# Shaping a minibinder to a bacterial DUF411 protein

The binder covered a surface of a bacterial DUF411 domain-containing protein built around a loop rich in serine and cysteine. A partly hydrophobic helix lay on one side, and a stretch bearing histidine, arginine and methionine on the other.

Target sequence: MKTLAFLLSLLAFQALAGELTAYYSPSCGCCSKYFSRLERDGFNVKRVEVSPERLMEIKSQLGVPPQLRSCHTMVYEGRFIEGHVPPEGVRRVLKDRSLKGVASPHGRDSAMGGYEKQYETVRR

Starting binder, 85 residues: QSSHSSSGSSRSLRRRIRRLLRYVRRVIRYARRNGNPVLAFEYQNIYNELQDLLELLDDGMLDDVEEVLSHLENFVRRQRREDQQ

Modelled complex:
Amino acid sequence: MKTLAFLLSLLAFQALAGELTAYYSPSCGCCSKYFSRLERDGFNVKRVEVSPERLMEIKSQLGVPPQLRSCHTMVYEGRFIEGHVPPEGVRRVLKDRSLKGVASPHGRDSAMGGYEKQYETVRR
Amino acid sequence: QSSHSSSGSSRSLRRRIRRLLRYVRRVIRYARRNGNPVLAFEYQNIYNELQDLLELLDDGMLDDVEEVLSHLENFVRRQRREDQQ
């Protein structure tokens, strides 16, 4: 009984540690710090440098609204994480399959390689 | 005029940012006039980063600004060399 509940808790914890694929342009000055900060906070980030042409195509294919687009895009199971989205927004994408994605517009926290304070949801 | 390091370094960094902004704005205008949305997108992102660096300078974040600015300057320099090939 308690051993089964303990094992279920461990499985749920591992499911939340899924891999984020981070597509970024070489022109992004703040991306590396953001990805490293996510890794320190327990996220699994696979960094993939792409051309700006490929990055724009990825954003279009994922349905990232043009007004929210930034210098990098992370993806989990076809859902986007656009910009320096805080851990709360990243976890939301990991758990909520009904979202198209989340986004945070670039600001001073982004320029520092940190997290923005807020994020916007984009519904399918 | 000022001997404290943050003031002198801040003016130097601000001058570098404004110089790069002038070039970046020209590239964006050129890209838009010539129907090159990829180039416009890439340089608009650089423009936005540079604007935020000015804000960080006002807050005294000199080392963070230097690091990001150097990256952007190096990227632009490399891109110009590739365009000349």

The binder used its second and third helices to meet the target's central loop at Ser25–Cys30, the helix at Pro52–Lys59 and the stretch at His106–Met112. All structures and binding effects described here were computed, not measured. Each mutant was built from and compared with the best design so far, and only improvements were kept. Substitutions always refer to the binder.

## 1. Leu56Met, Asp64Leu and His71Arg

Checked in silico, this trio looked like a large downgrade. Met56 lost leucine's contact with target Arg108, Leu64 gave up the salt bridge to Lys33, and Arg71 lost histidine's hydrogen bonds to the backbone of Pro26 and Cys28. Any of these could have contributed.

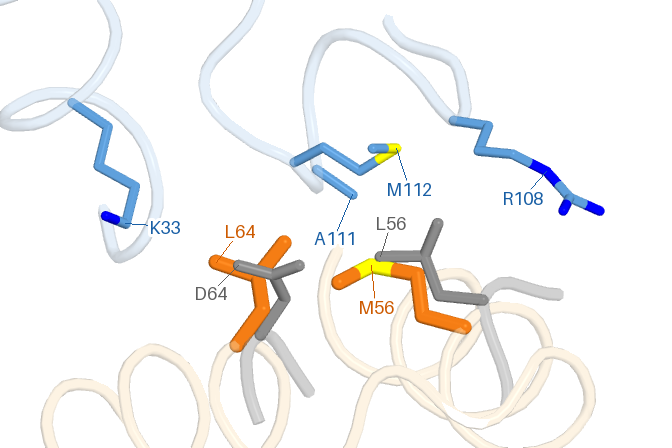
Leu56Met and Asp64Leu near Lys33, Arg108, Ala111 and Met112, with old side chains gray, new ones orange and target residues blue. Dashes in these pictures mark polar contacts in a single prediction; the text counts only contacts that most of the models share.

## 2. Phe41Val

Phe41Val was predicted to destabilize the complex severely. The ring had rested against target Leu55, Met56 and Lys59, whereas valine only grazed Met56, probably leaving that greasy patch uncovered. Binder Glu42 also lost its hydrogen bond to target Ser25.

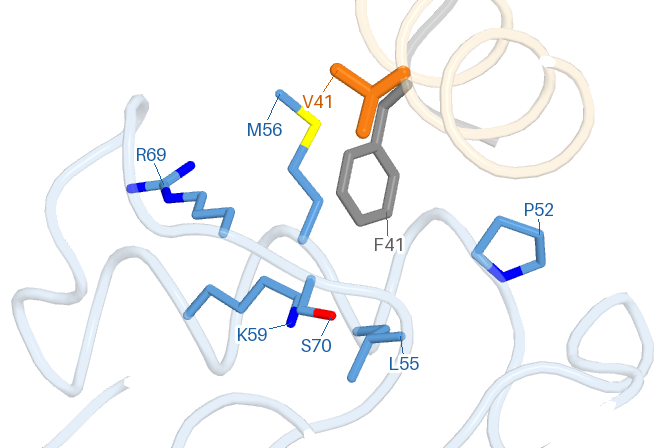
Phe41Val beside target Leu55, Met56 and Lys59.

## 3. His71Trp

For His71Trp, predicted binding was down. Tryptophan kept the hydrogen bond to the backbone of target Pro26 but lost that to Cys28, plausibly because its ring has one nitrogen to histidine's two. The bond from binder Glu42 to Ser25 also disappeared.

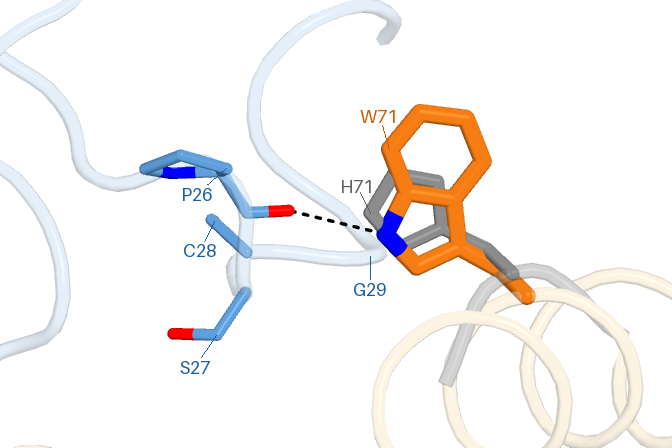
His71Trp at the target loop from Pro26 to Gly29.

## 4. Asp64Glu, Glu67Tyr and His71Gly

Introducing these three substitutions sharply lowered predicted affinity. Neither Glu64 nor Tyr67 retained a salt bridge to target Lys33, and Gly71 had no side chain to hold the central loop. Their separate costs remained unresolved.

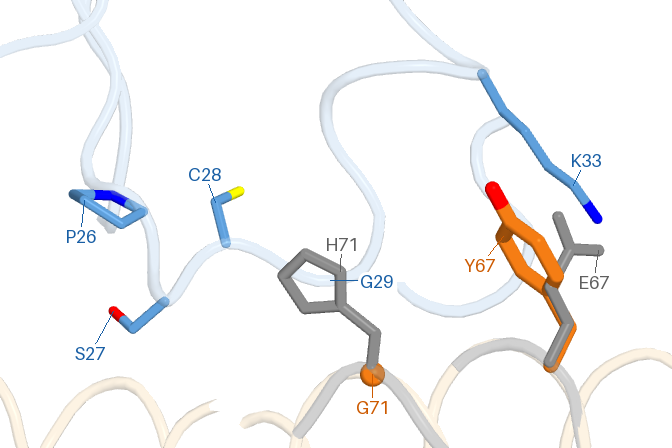
His71Gly and Glu67Tyr with target Pro26 to Gly29 and Lys33.

## 5. Asn45Ile

Asn45Ile seemed to diminish computed affinity. Isoleucine kept asparagine's contact with target Cys71 and reached Ser70 too, so the contacts offered no clear explanation.

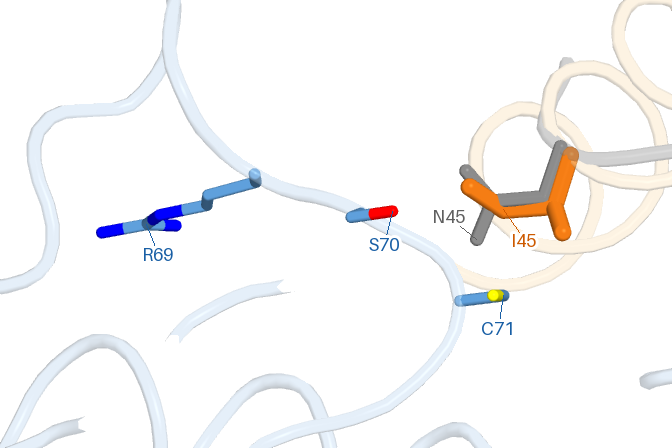
Asn45Ile near target Arg69, Ser70 and Cys71.

## 6. Phe41Ala

The Phe41Ala mutant was modelled as a worse binder than the best design so far. Like valine, alanine only brushed target Met56, again suggesting that the patch needed a large side chain. Its smaller penalty showed that size was not the whole story.

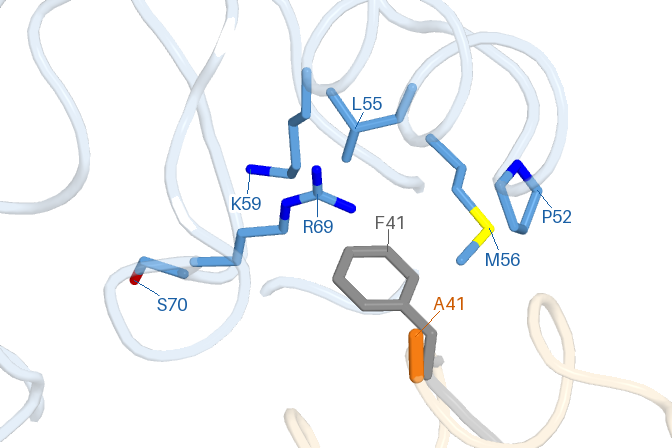
Phe41Ala facing target Leu55, Met56 and Lys59.

## 7. Glu42Asp

In silico, Glu42Asp looked like an upgrade. Aspartate kept the hydrogen bond to target Ser25 and the contact with Pro52, and added a hydrogen bond to Ser27. The shorter arm probably placed the carboxylate better between the serines. This mutant became the best design so far.

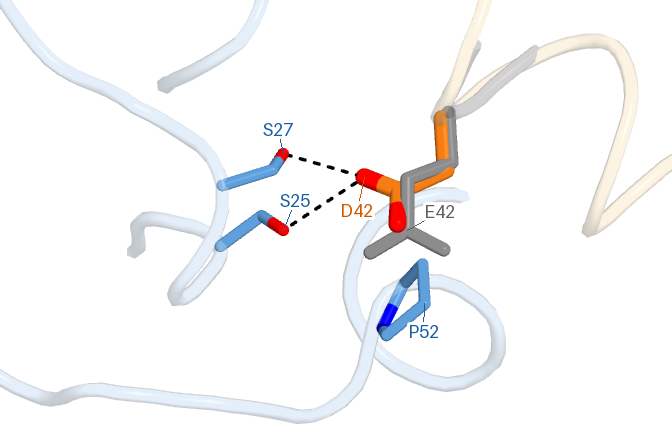
Glu42Asp with target Ser25, Ser27 and Pro52.

## 8. Leu53Ile, Leu56Met and Phe75Trp

The computed outcome of this combination was a much less stable complex. Ile53 still skimmed target Ala111, Trp75 still lay against Pro26 and Ser27, and Met56 again missed Arg108. Such modest contact changes did not account for the drop.

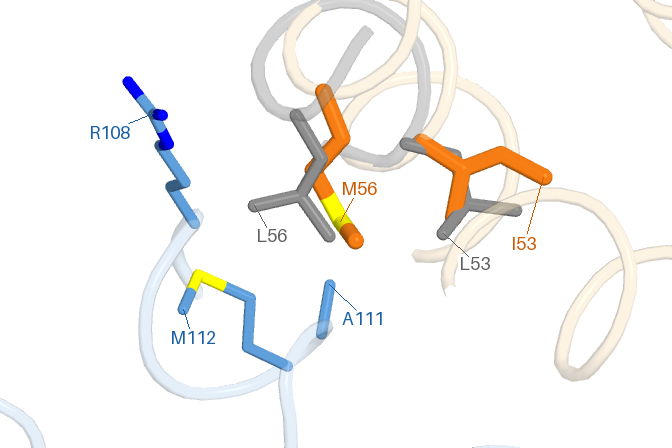
Leu56Met and Leu53Ile near target Arg108, Ala111 and Met112.

## 9. Val38Lys, Phe41Met and His71Arg

With these three, predicted binding was far down. Lys38 abandoned valine's contacts with target Pro52, Glu53 and Met56, and Met41 touched only Pro52. Arg71 traded the bonds to the loop backbone for one to Ser32. Loosening both regions at once probably proved costly.

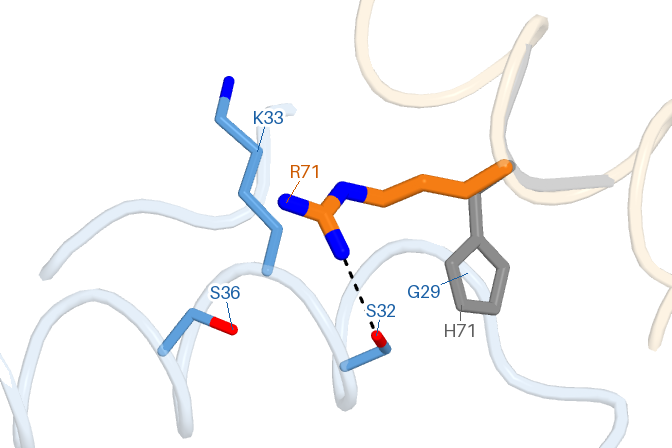
His71Arg near target Gly29, Ser32 and Lys33, with the old binder laid onto the new pose.

## 10. Glu49Tyr, Glu55Ile and Asp59Leu

Removing these three acids greatly lowered predicted affinity. Tyr49 touched more of the target but lost glutamate's hydrogen bonds to the backbone of Gly29 and Cys30. Ile55 remained marginal, and Leu59 met Arg108 without a salt bridge. Nonpolar contact apparently could not replace the polar pairings.

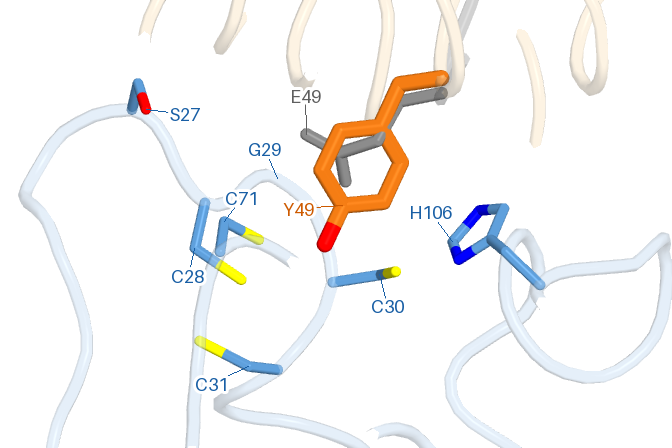
Glu49Tyr among target Cys28, Gly29, Cys30, Cys71 and His106.

## 11. Val38Leu, Glu55Arg and Leu56Gln

This set seemed to leave computed affinity intact. Leu38 kept target Glu53 and Met56 but lost Pro52, and Arg55 brought a like charge close to Arg108. Gln56 lost the Arg108 contact just as methionine had, so that loss alone was unlikely to explain the earlier drops.

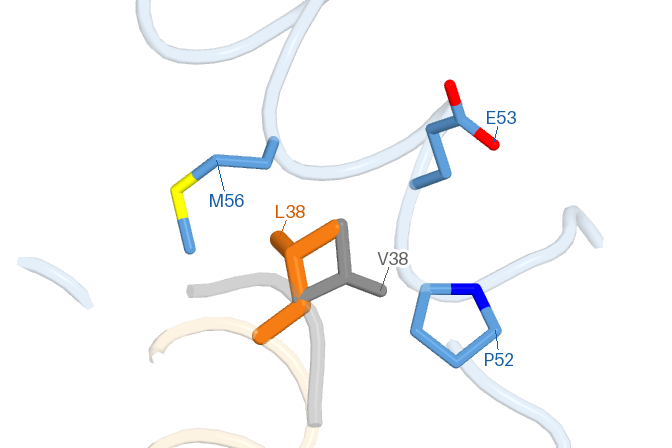
Val38Leu against target Pro52, Glu53 and Met56.

## 12. Phe75Arg

The Phe75Arg mutant was predicted to bind less well than the best design so far. Arginine stayed against target Pro26 and Ser27 and hydrogen-bonded to the latter, but binder Asp42 lost its bond to Ser25. An aromatic face may suit the proline better than a flexible cation.

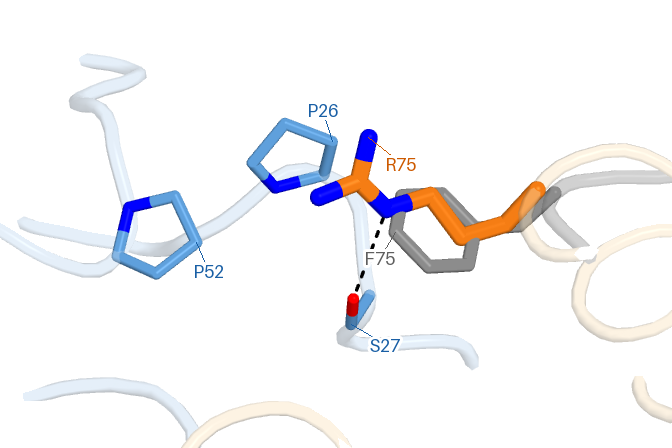
Phe75Arg beside target Pro26, Ser27 and Pro52.

## 13. Asn45Gly

When modelled, Asn45Gly looked like a downgrade. Glycine lost the contact with target Cys71 and may have loosened the binder's helix. Since isoleucine had also fared worse, a modest polar side chain seemed preferable here.

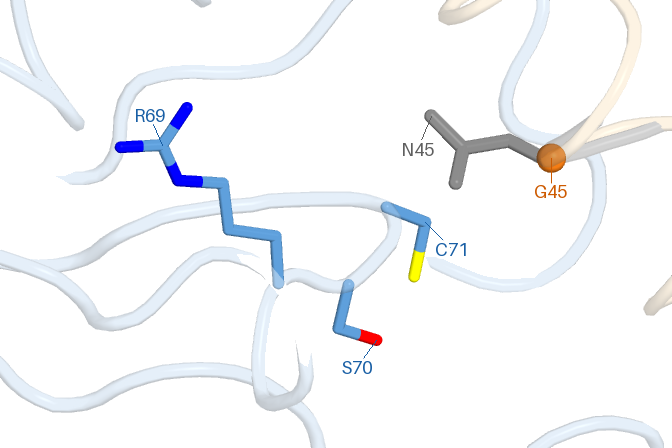
Asn45Gly opposite target Arg69, Ser70 and Cys71.

## 14. Arg19Ala

Arg19Ala left the predicted stability of the complex essentially unchanged. The position lay in the binder's first helix, where neither side chain made lasting contact with the target.

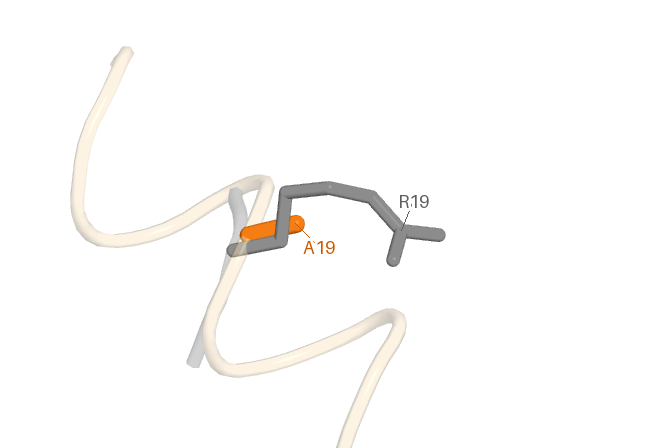
Arg19Ala, with no target residue close enough to draw.

## 15. Leu56Pro

For Leu56Pro, predicted binding was up. Leucine's contacts with target Arg108, Ala111 and Met112 gave way to backbone hydrogen bonds from binder positions 55 and 56 to Arg108, while Asp59 lost its salt bridge. Proline often disrupts helices, but near the end of this one it may have freed carbonyls for the arginine. It was carried forward with Asp42.

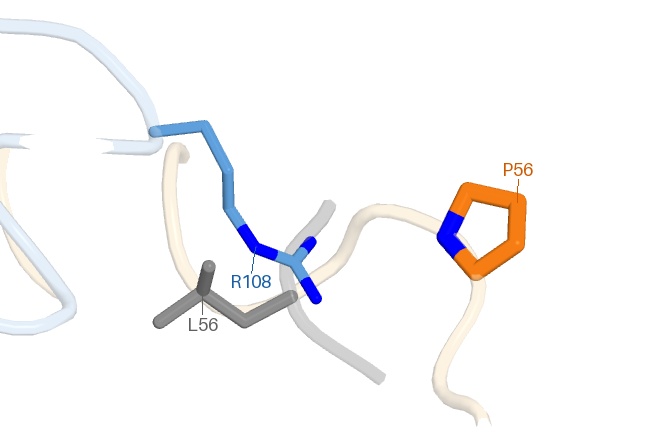
Leu56Pro at target Arg108, with the old binder laid onto the new pose.

## 16. Asp59Glu, Asp64Glu and Phe75Tyr

Introducing this trio raised predicted affinity. Glu59 restored the salt bridge to target Arg108, presumably through its longer reach. Glu64 let go of Lys33 but still touched Met112, and Tyr75 kept the ring against Pro26 and Ser27. No substitution could be credited alone, and all three were kept.

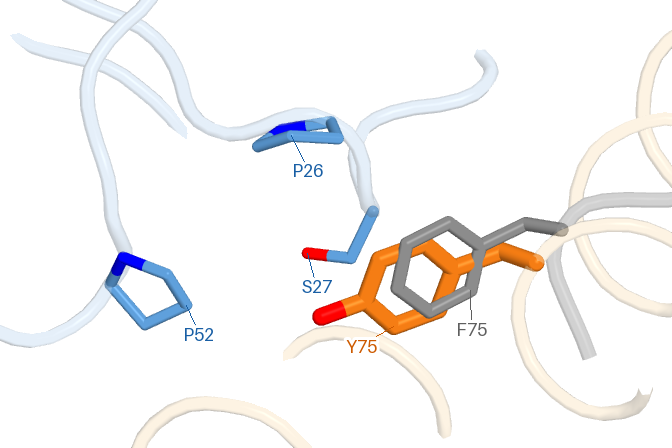
Phe75Tyr beside target Pro26, Ser27 and Pro52.

## 17. Leu72Gln

Leu72Gln appeared to preserve computed affinity. Leucine had only skirted the target's central loop, whereas glutamine hydrogen-bonded to the backbone of Ser27. The cost of shedding water from the amide may have offset that bond.

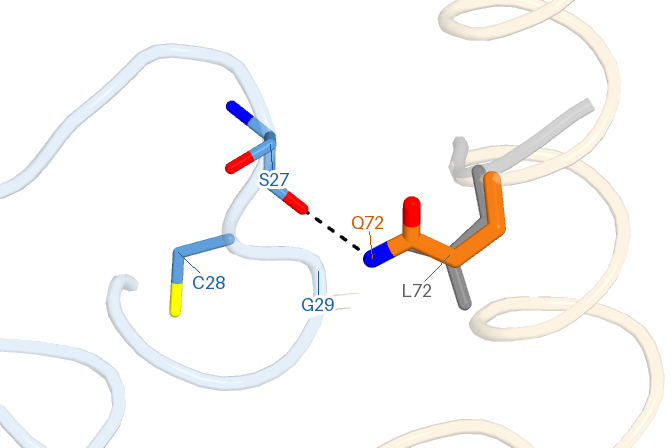
Leu72Gln near target Ser27, Cys28 and Gly29.

## 18. Glu67Asn

The Glu67Asn mutant was predicted to bind about as well as the best design so far. Asparagine gave up the salt bridge to target Lys33, suggesting that this pair contributed little.

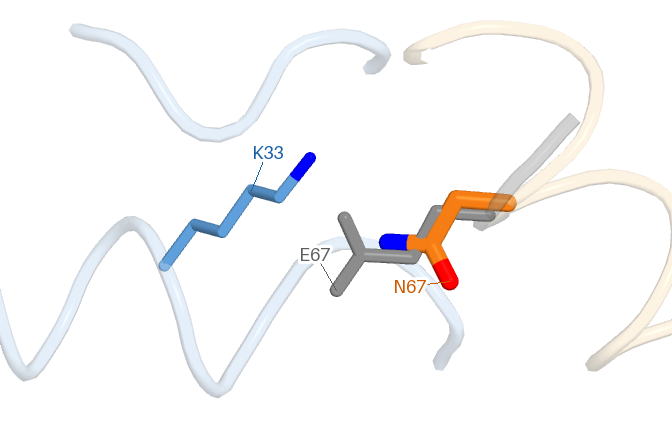
Glu67Asn next to target Lys33.

## 19. Val65Ala

In silico, Val65Ala looked like a wash. Both side chains only brushed target Met112, so there was probably little to lose.

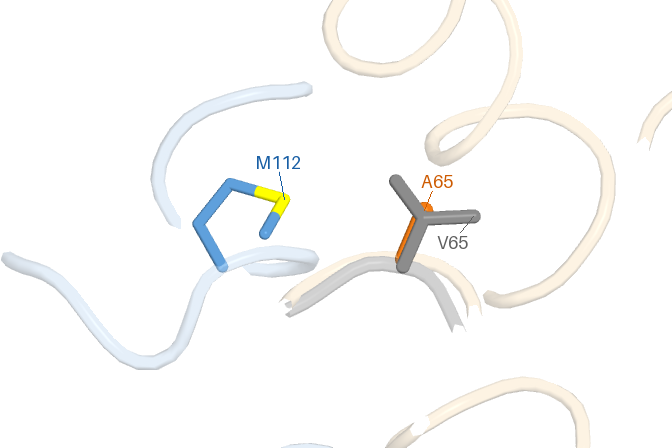
Val65Ala near target Met112.

## The final design and the target's preferences

Mutant 16 was the best overall, carrying Glu42Asp, Leu56Pro, Asp59Glu, Asp64Glu and Phe75Tyr. It was predicted to bind far better than the starting design, with a confidently modelled interface.

Final sequence: QSSHSSSGSSRSLRRRIRRLLRYVRRVIRYARRNGNPVLAFDYQNIYNELQDLLEPLDEGMLDEVEEVLSHLENYVRRQRREDQQ

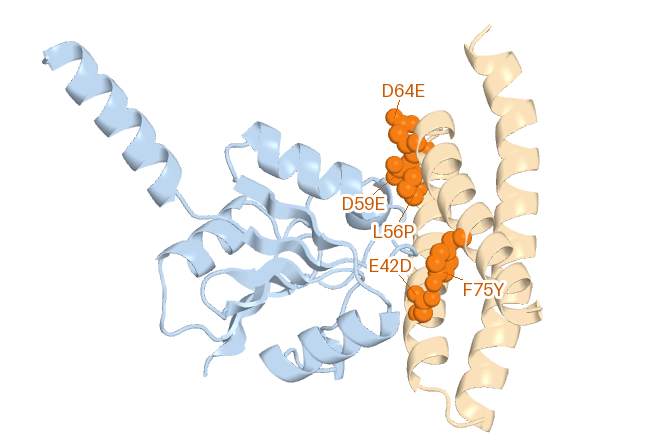
The final complex, with the target pale blue, the binder pale orange and side chains that differ from the start as orange spheres.

At the target's central loop, the predictions favored precise polar partners: binder Asp42 for Ser27, His71 for the backbone of Pro26 and Cys28, and probably Glu49 for the backbone of Gly29 and Cys30. They also favored phenylalanine or tyrosine at binder position 75, against Pro26, and asparagine at 45.

On the target's helix, they favored the large ring of binder Phe41 over Leu55, Met56 and Lys59, with an aliphatic neighbor at 38. Near target Arg108, they favored binder Pro56 and, less certainly, an acid at 59 long enough to reach the arginine.

Binder positions 19, 65, 67 and 72 tolerated the substitutions tried. The changes to avoid, by these predictions, were shrinking Phe41, replacing His71, putting isoleucine or glycine at 45 or arginine at 75, and stripping the acids from 49, 55 and 59 together.